# Mutating a helical minibinder against RimM

The binder covered a patch near the C-terminus of RimM, a bacterial ribosome maturation factor, where aromatic and aliphatic side chains from short strands, loops and a helix lay beside a few charged residues. The starting design, 79 residues long, met this surface with its first and third helices.

Target: MAKKQIGKIVNFFGLKGQLKVSVTSSSASERFKPGKTILIADATGQEKEYKITSLMIKNDRILAIGIEGYDDINQIQSFIGKEIYQNVRAPKGAYFYDDLIGMNVIDATGKDLGVVDHIEKMPACEYLVIGKTLYIPFLQEKFIASVDKKTKKITLTQLGTEATK

Starting design: SENEARRRFATQSTNFLKRRVEKNKKSKNPKMRKLLKEIRKHRKKVKKALKAGKKSRIKKSDAYKLAKLVVKIVELESQ

Folding the sequences together gives this model.
């Protein structure tokens, strides 16, 4: 299980204690679903758990949430500016795309191609962008042989290596 | 710039697709043969756009279709 930043509280929303959240992760509608638990650090840096009671999606980057026990704007002022985390469990073979940024990409011959600069979202699948110039589809078993979070290495298959040409 | 990135992606993808077409050119699979025809047609369109000038514009929709074709042929090869 991994702790991931899933958003940041940027303002109040309305007068009933809802919080406007800037989303920093994928699958926000599932992660912020009523009944889900989130983590918000207090002033000392100690994380506390909070349960979501309501969700309104404004767009793909902004949403509003209510927190159990916090239904008045005066109760939530200290939350403004805080980051929201969640303990998340990835299925076997699945990865959060944010975890891939900065990892080294090694081709099938052992050559270091550089680091993942960002993820380019395309209709067919996500692409690793390596060194801002090289594009590899993030398709496990087809283009990606392995992802090792401990060593921060992504290893390409033979086909993935061919795609770098 | 966005267009520079799109041009790099288009160059890499069309080169990759060229090699996949060559690998599969003798396939008897009707789905593969139809896909190869689609790939050849789209590659020709994109290559013409790339050759129009060193900074010629590559349409976003054309780049997205390249990405789709890359995934399609790899998935069909692995069935």
């Amino acid at each position: 299980m991994a702790k991931k930043q899933i958003g940041k509280i940027v303002n109040f929303f309305g007068l009933k204690g809802q919080l406007k959240v800037s989303v920093t992760s994928s699958s926000a509608s599932e992660r912020f679903k009523p009944g889900k638990t989130i983590l918000i650090a207090d002033a000392t840096g100690q994380e506390k758990e909070y349960k979501i009671t309501s969700l309104m999606i404004k767009n793909d980057r902004i949403l509003a949430i209510g927190i159990e026990g916090y239904d008045d704007i005066n109760q939530i002022q200290s939350f403004i500016g805080k980051e929201i985390y969640q303990n998340v469990r990835a299925p076997k073979g699945a990865y959060f795309y944010d975890d891939l940024i900065g990892m080294n990409v090694i081709d099938a011959t052992g050559k270091d191609l550089g680091v993942v600069d960002h993820i380019e979202k395309m209709p067919a699948c996500e692409y690793l962008v390596i060194g801002k110039t090289l594009y590899i589809p993030f398709l496990q078993e087809k283009f990606i042989a392995s992802v090792d979070k401990k060593t921060k290495k992504i290893t390409l298959t033979q086909l993935g290596t061919e795609a770098t040409k | 710039s966005e267009n520079e990135a799109r041009r790099r992606f288009a160059t890499q993808s069309t080169n990759f697709l060229k090699r996949r077409v060559e690998k599969n050119k003798k396939s008897k699979n009707p789905k593969m043969r139809k896909l190869l025809k689609e790939i050849r047609k789209h590659r020709k369109k994109v290559k013409k756009a790339l050759k129009a000038g060193k900074k010629s514009r590559i349409k976003k929709s054309d780049a997205y279709k390249l990405a789709k074709l890359v995934v399609k042929i790899v998935e069909l090869e692995s069935q």

All structures and binding outcomes here were predicted by computer, and none was measured. Each design was compared with the template, the best design up to that point. Residues numbered above 100 belong to the target, and the rest to the binder.

## F9M/V74L

F9M/V74L was predicted to bind far more weakly than the starting design. In helix 1, M9 kept the phenylalanine's contacts with M122, Y127 and Y135, but without a ring to set against the tyrosines. In helix 3, V74 had packed against K142, F143 and L159, whereas L74 held only F143, which V70 now also reached. Either mutation could have been responsible.

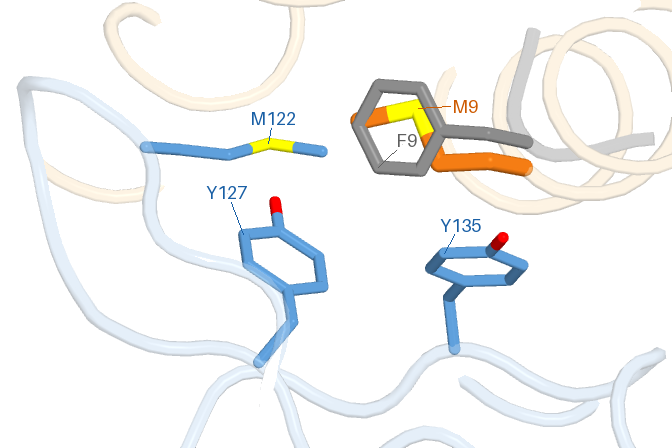
F9M beside target M122, Y127 and Y135, with the old side chain gray, the new one orange and target residues blue. Dashes in these pictures mark polar contacts in a single prediction; only those that persist from model to model count as bonds in the text.

## A67M

Predicted affinity fell steeply with A67M. Like the alanine, this helix 3 methionine lay against M122 and Y127, and it added a backbone hydrogen bond to Y127. The contacts did not explain the loss, though a long, nonpolar side chain may have fitted poorly here.

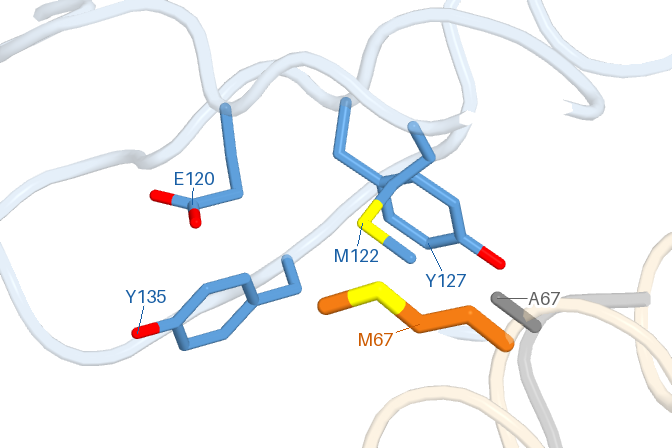
A67M with target E120, M122, Y127 and Y135.

## N15D/F16Y

N15D/F16Y underperformed in silico. Position 15 had no stable target contact in either form. F16, in helix 1, had rested on F143, L159 and A163, and the tyrosine exchanged L159 for E162. A hydroxyl may have been unwelcome on this hydrophobic patch, but an effect of the new charge at 15 could not be excluded.

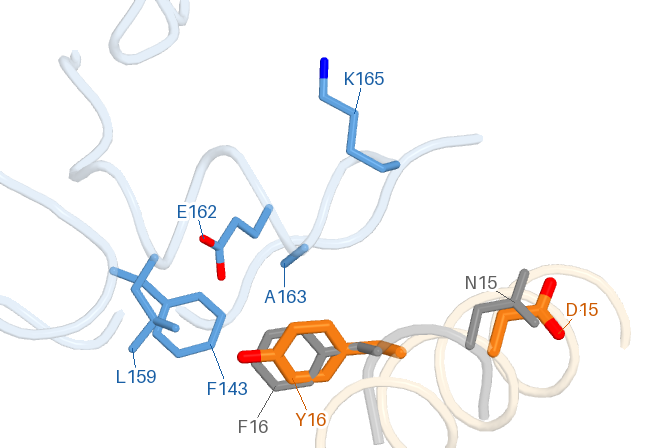
N15D/F16Y with target F143, L159, E162, A163 and K165.

## Q12Y/S78D

With Q12Y/S78D, predicted affinity decreased sharply. Q12 had packed against Y135 and hydrogen-bonded to its backbone, while Y12 did neither and leaned on L134. At the end of helix 3, D78 turned a glancing contact with K142 into a salt bridge, and R19 gained a hydrogen bond to the K165 backbone. Losing the glutamine's hold on the strand plausibly outweighed both gains.

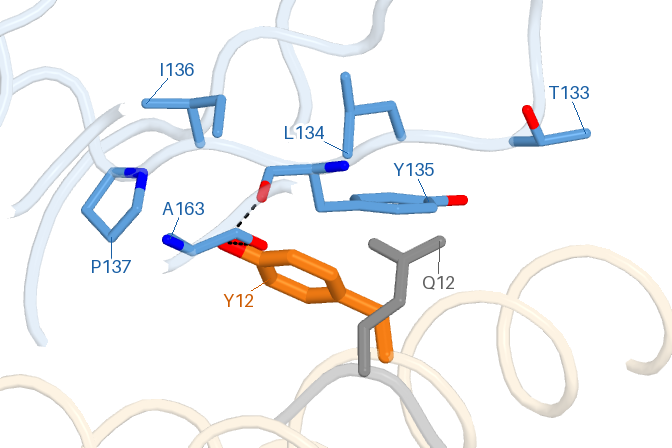
Q12Y with the target stretch T133 to P137 and A163.

## F16H/R20N

F16H/R20N underperformed badly in silico. The binder could not be placed with confidence, so no new contacts could be read. The pair had put a more polar ring in place of F16 and removed the R20 salt bridge to E162, changing adjacent turns of helix 1 at once.

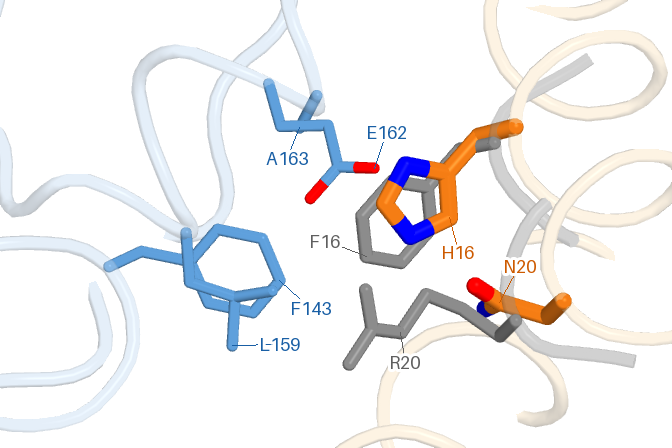
F16H/R20N with target F143, L159, E162 and A163.

## R8S

R8S left predicted affinity essentially unchanged. The arginine had packed against T133, and the serine hydrogen-bonded to that residue's backbone instead. Neither length nor charge seemed necessary at this point on helix 1.

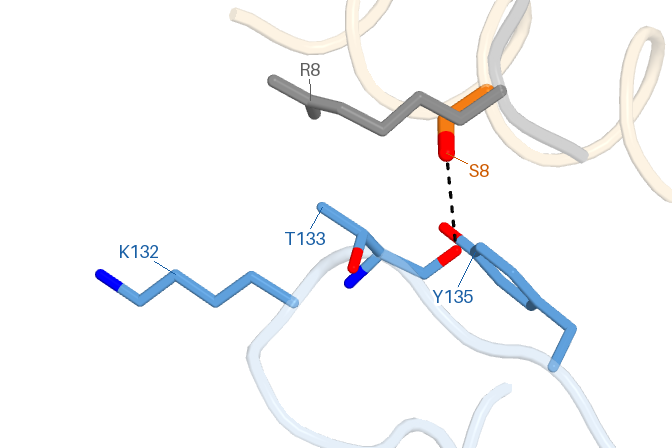
R8S with target K132, T133 and Y135.

## R8Y/F16M

R8Y/F16M was predicted to bind much more weakly, and its placement on the target was too uncertain to interpret. A bulky ring near T133 or a flexible chain replacing F16 on the F143 patch could have been at fault.

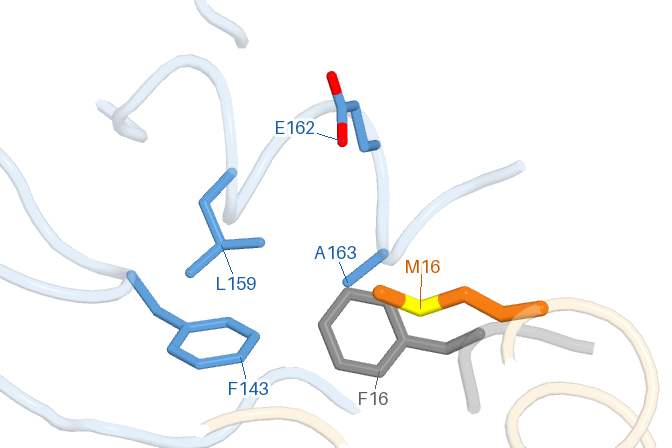
F16M with target F143, L159, E162 and A163.

## Y64M

Y64M performed on a par with the template in silico. Both side chains packed against P123 in the target loop beside helix 3, so this contact apparently needed no aromatic ring.

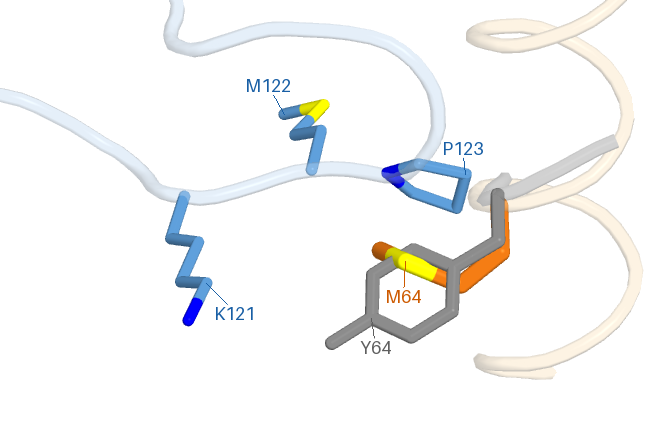
Y64M with target K121, M122 and P123.

## R20N/S78Y

Predicted affinity decreased with R20N/S78Y. The shorter, neutral N20 gave up the salt bridge to E162 and only brushed L159, while Y78 gained packing against K142 and L159. The lost charge pair was a likely cost, although the mutations were not tested separately.

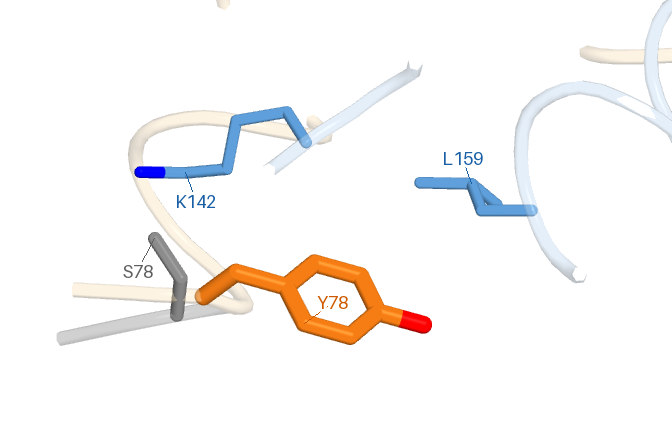
S78Y with target K142 and L159.

## F16L/V71I

F16L/V71I made little difference to predicted binding. L16 kept F143 and A163 and traded L159 for E162, as the tyrosine had, so that trade alone need not be costly. In helix 3, I71 added C125 and P137 to the valine's contacts with A124 and L139, and R19 packed against E162 and K165. These gains may have offset a loss at 16, or both mutations may have been neutral.

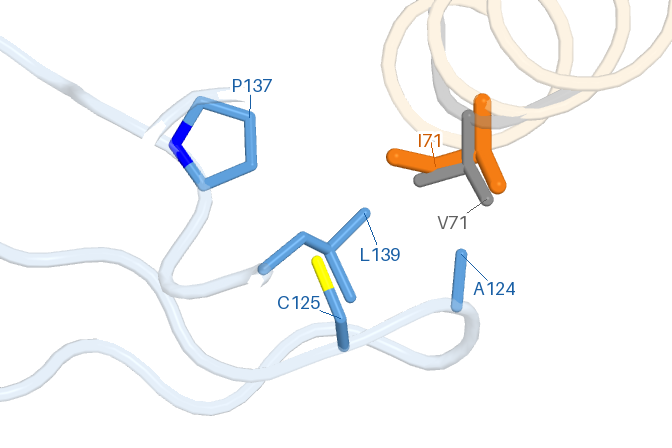
V71I with target A124, C125, P137 and L139.

## Y64D

Y64D outperformed the starting design in silico and became the template. The aspartate still packed against P123, and V71 lost its contact with A124, so the contacts gave no clear reason for the gain. A smaller, polar side chain may have suited the rim of the interface.

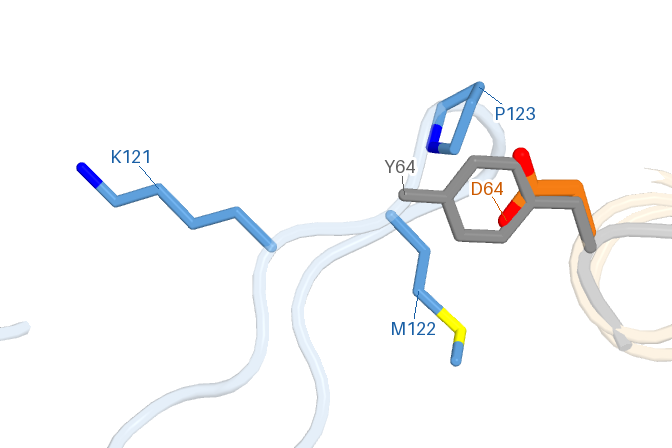
Y64D with target K121, M122 and P123.

## A5I/K68I

A5I/K68I was predicted to bind more weakly than the Y64D template. I5 only grazed Y135, as the alanine had. K68 had skimmed A124, whereas I68 packed against P123, and V71 regained A124. The extra packing left the decline unexplained, though two β-branched residues might have made the helices less favorable.

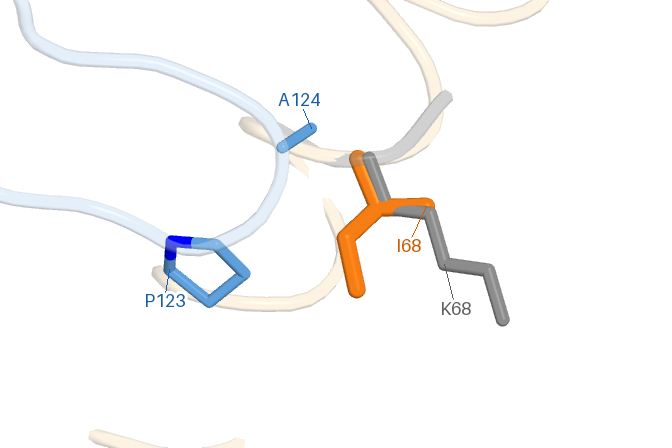
K68I with target P123 and A124.

## A67D/V70I

Predicted affinity increased with A67D/V70I, and both mutations joined Y64D in the template. D67 kept the alanine's packing against M122 and Y127, added A124, and hydrogen-bonded to Y127 and to the backbone of A124 and C125. A short carboxylate is well suited to accepting bonds from a loop's amides and a tyrosine hydroxyl, which methionine's side chain could not do nearly as well.

I70, like the valine, made only marginal contact with Y127, P137 and F143. Elsewhere, R19 packed against K165, K68 against P123 and V71 against A124. The contacts pointed to D67 as the main contributor, but no design isolated it.

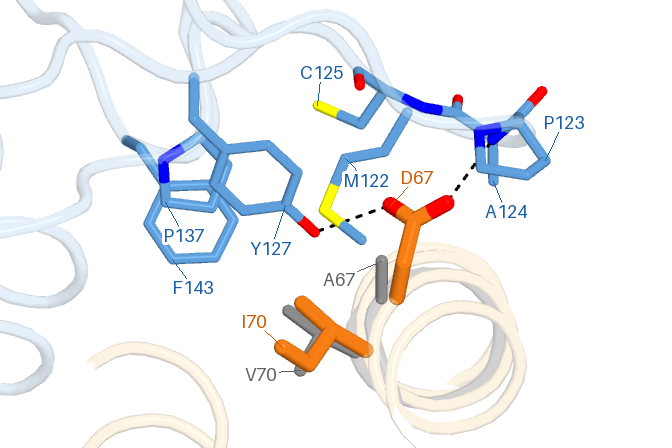
A67D/V70I with target M122, P123, A124, C125, Y127, P137 and F143.

## A5Y/F16V

A5Y/F16V underperformed the new template in silico. A5 had by then formed a backbone hydrogen bond to Y135, which Y5 merely grazed. V16 retained only A163, losing F143 and L159, and V74 also came off L159. New contacts from R19 to the K165 backbone, I70 to F143 and V71 to C125 evidently did not compensate. Valine was probably too short for this patch, though Y5 may have shared the cost.

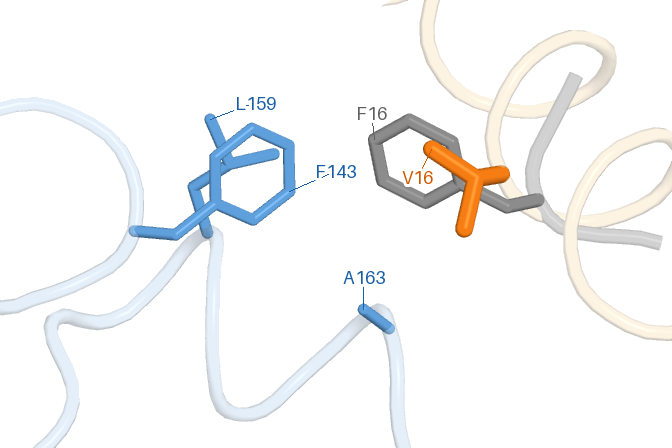
F16V with target F143, L159 and A163.

## V74Y

V74Y lowered predicted affinity. The tyrosine kept K142 and F143 but reached L139 in place of L159. Leucine here had also lost L159, suggesting that compact valine fitted this recess better than larger side chains.

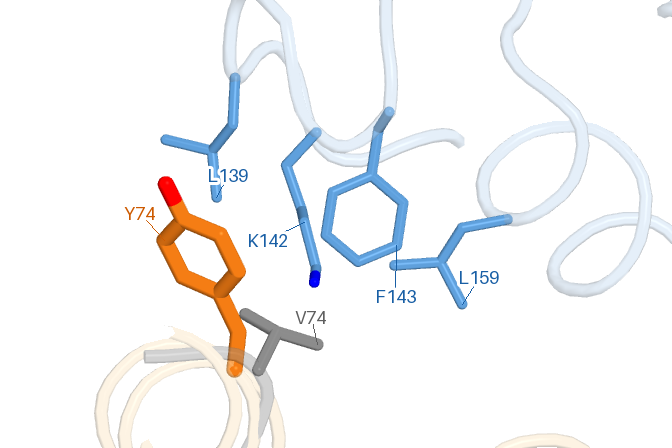
V74Y with target L139, K142, F143 and L159.

## D64Q

D64Q was predicted to bind about as tightly as the template, which kept D64. The glutamine still packed against P123, and E75 gained packing and a salt bridge with K142. In this background, a negative charge at 64 appeared dispensable.

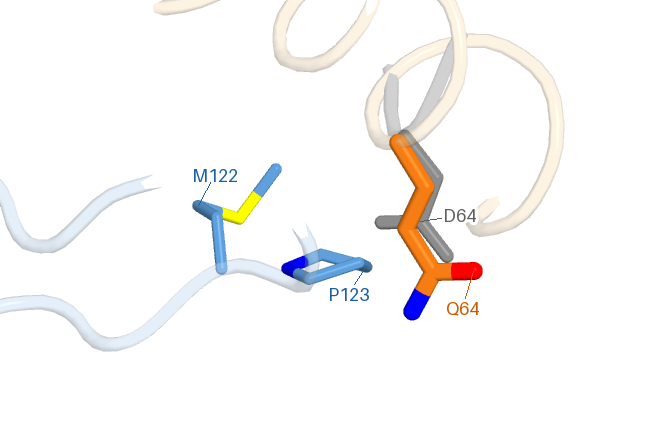
D64Q with target M122 and P123.

## H42I/K47L

Predicted affinity held steady with H42I/K47L, and the pair was not carried forward. Both positions lay in helix 2 and had no lasting contact with the target before or after mutation, consistent with the lack of effect.

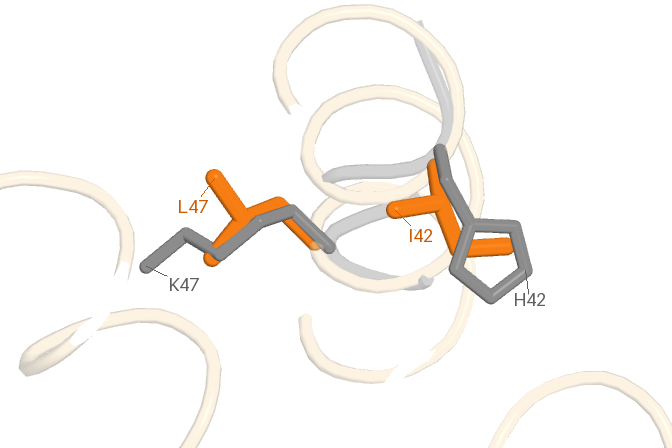
H42I/K47L, with no target residue close enough to be drawn.

## The resulting design

The best design was Y64D/A67D/V70I. It was predicted to bind far more tightly than the starting design, with a confidently modelled interface.

Final design: SENEARRRFATQSTNFLKRRVEKNKKSKNPKMRKLLKEIRKHRKKVKKALKAGKKSRIKKSDADKLDKLIVKIVELESQ

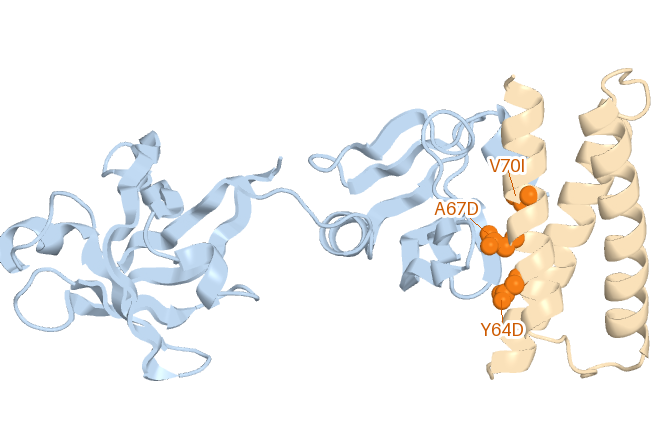
The whole final complex, with the target pale blue, the binder pale orange and the Y64D, A67D and V70I side chains as orange spheres.

## What the predictions favored against RimM

On helix 1, the predictions favored keeping F9 against M122, Y127 and Y135, Q12 bonded to the Y135 backbone, and R20 paired with E162. Position 16 appeared to need a sizeable hydrophobic side chain over F143, L159 and A163, with phenylalanine retained and leucine tolerated alongside V71I. All of these preferences were inferred from paired mutations.

On helix 3, they favored a short hydrogen-bond acceptor at 67, with aspartate (introduced alongside I70) engaging the A124–C125 backbone and Y127. They also favored a compact valine at 74 and a polar residue, aspartate or glutamine, at 64. Position 8 tolerated serine, and the helix 2 positions tested mattered little.

The clearest things to avoid were methionine at 67 and extra bulk at 74. Designs with a polar or small residue at 16, tyrosine at 12 or no charge at 20 also fared poorly, and added contacts alone did not reliably raise predicted affinity.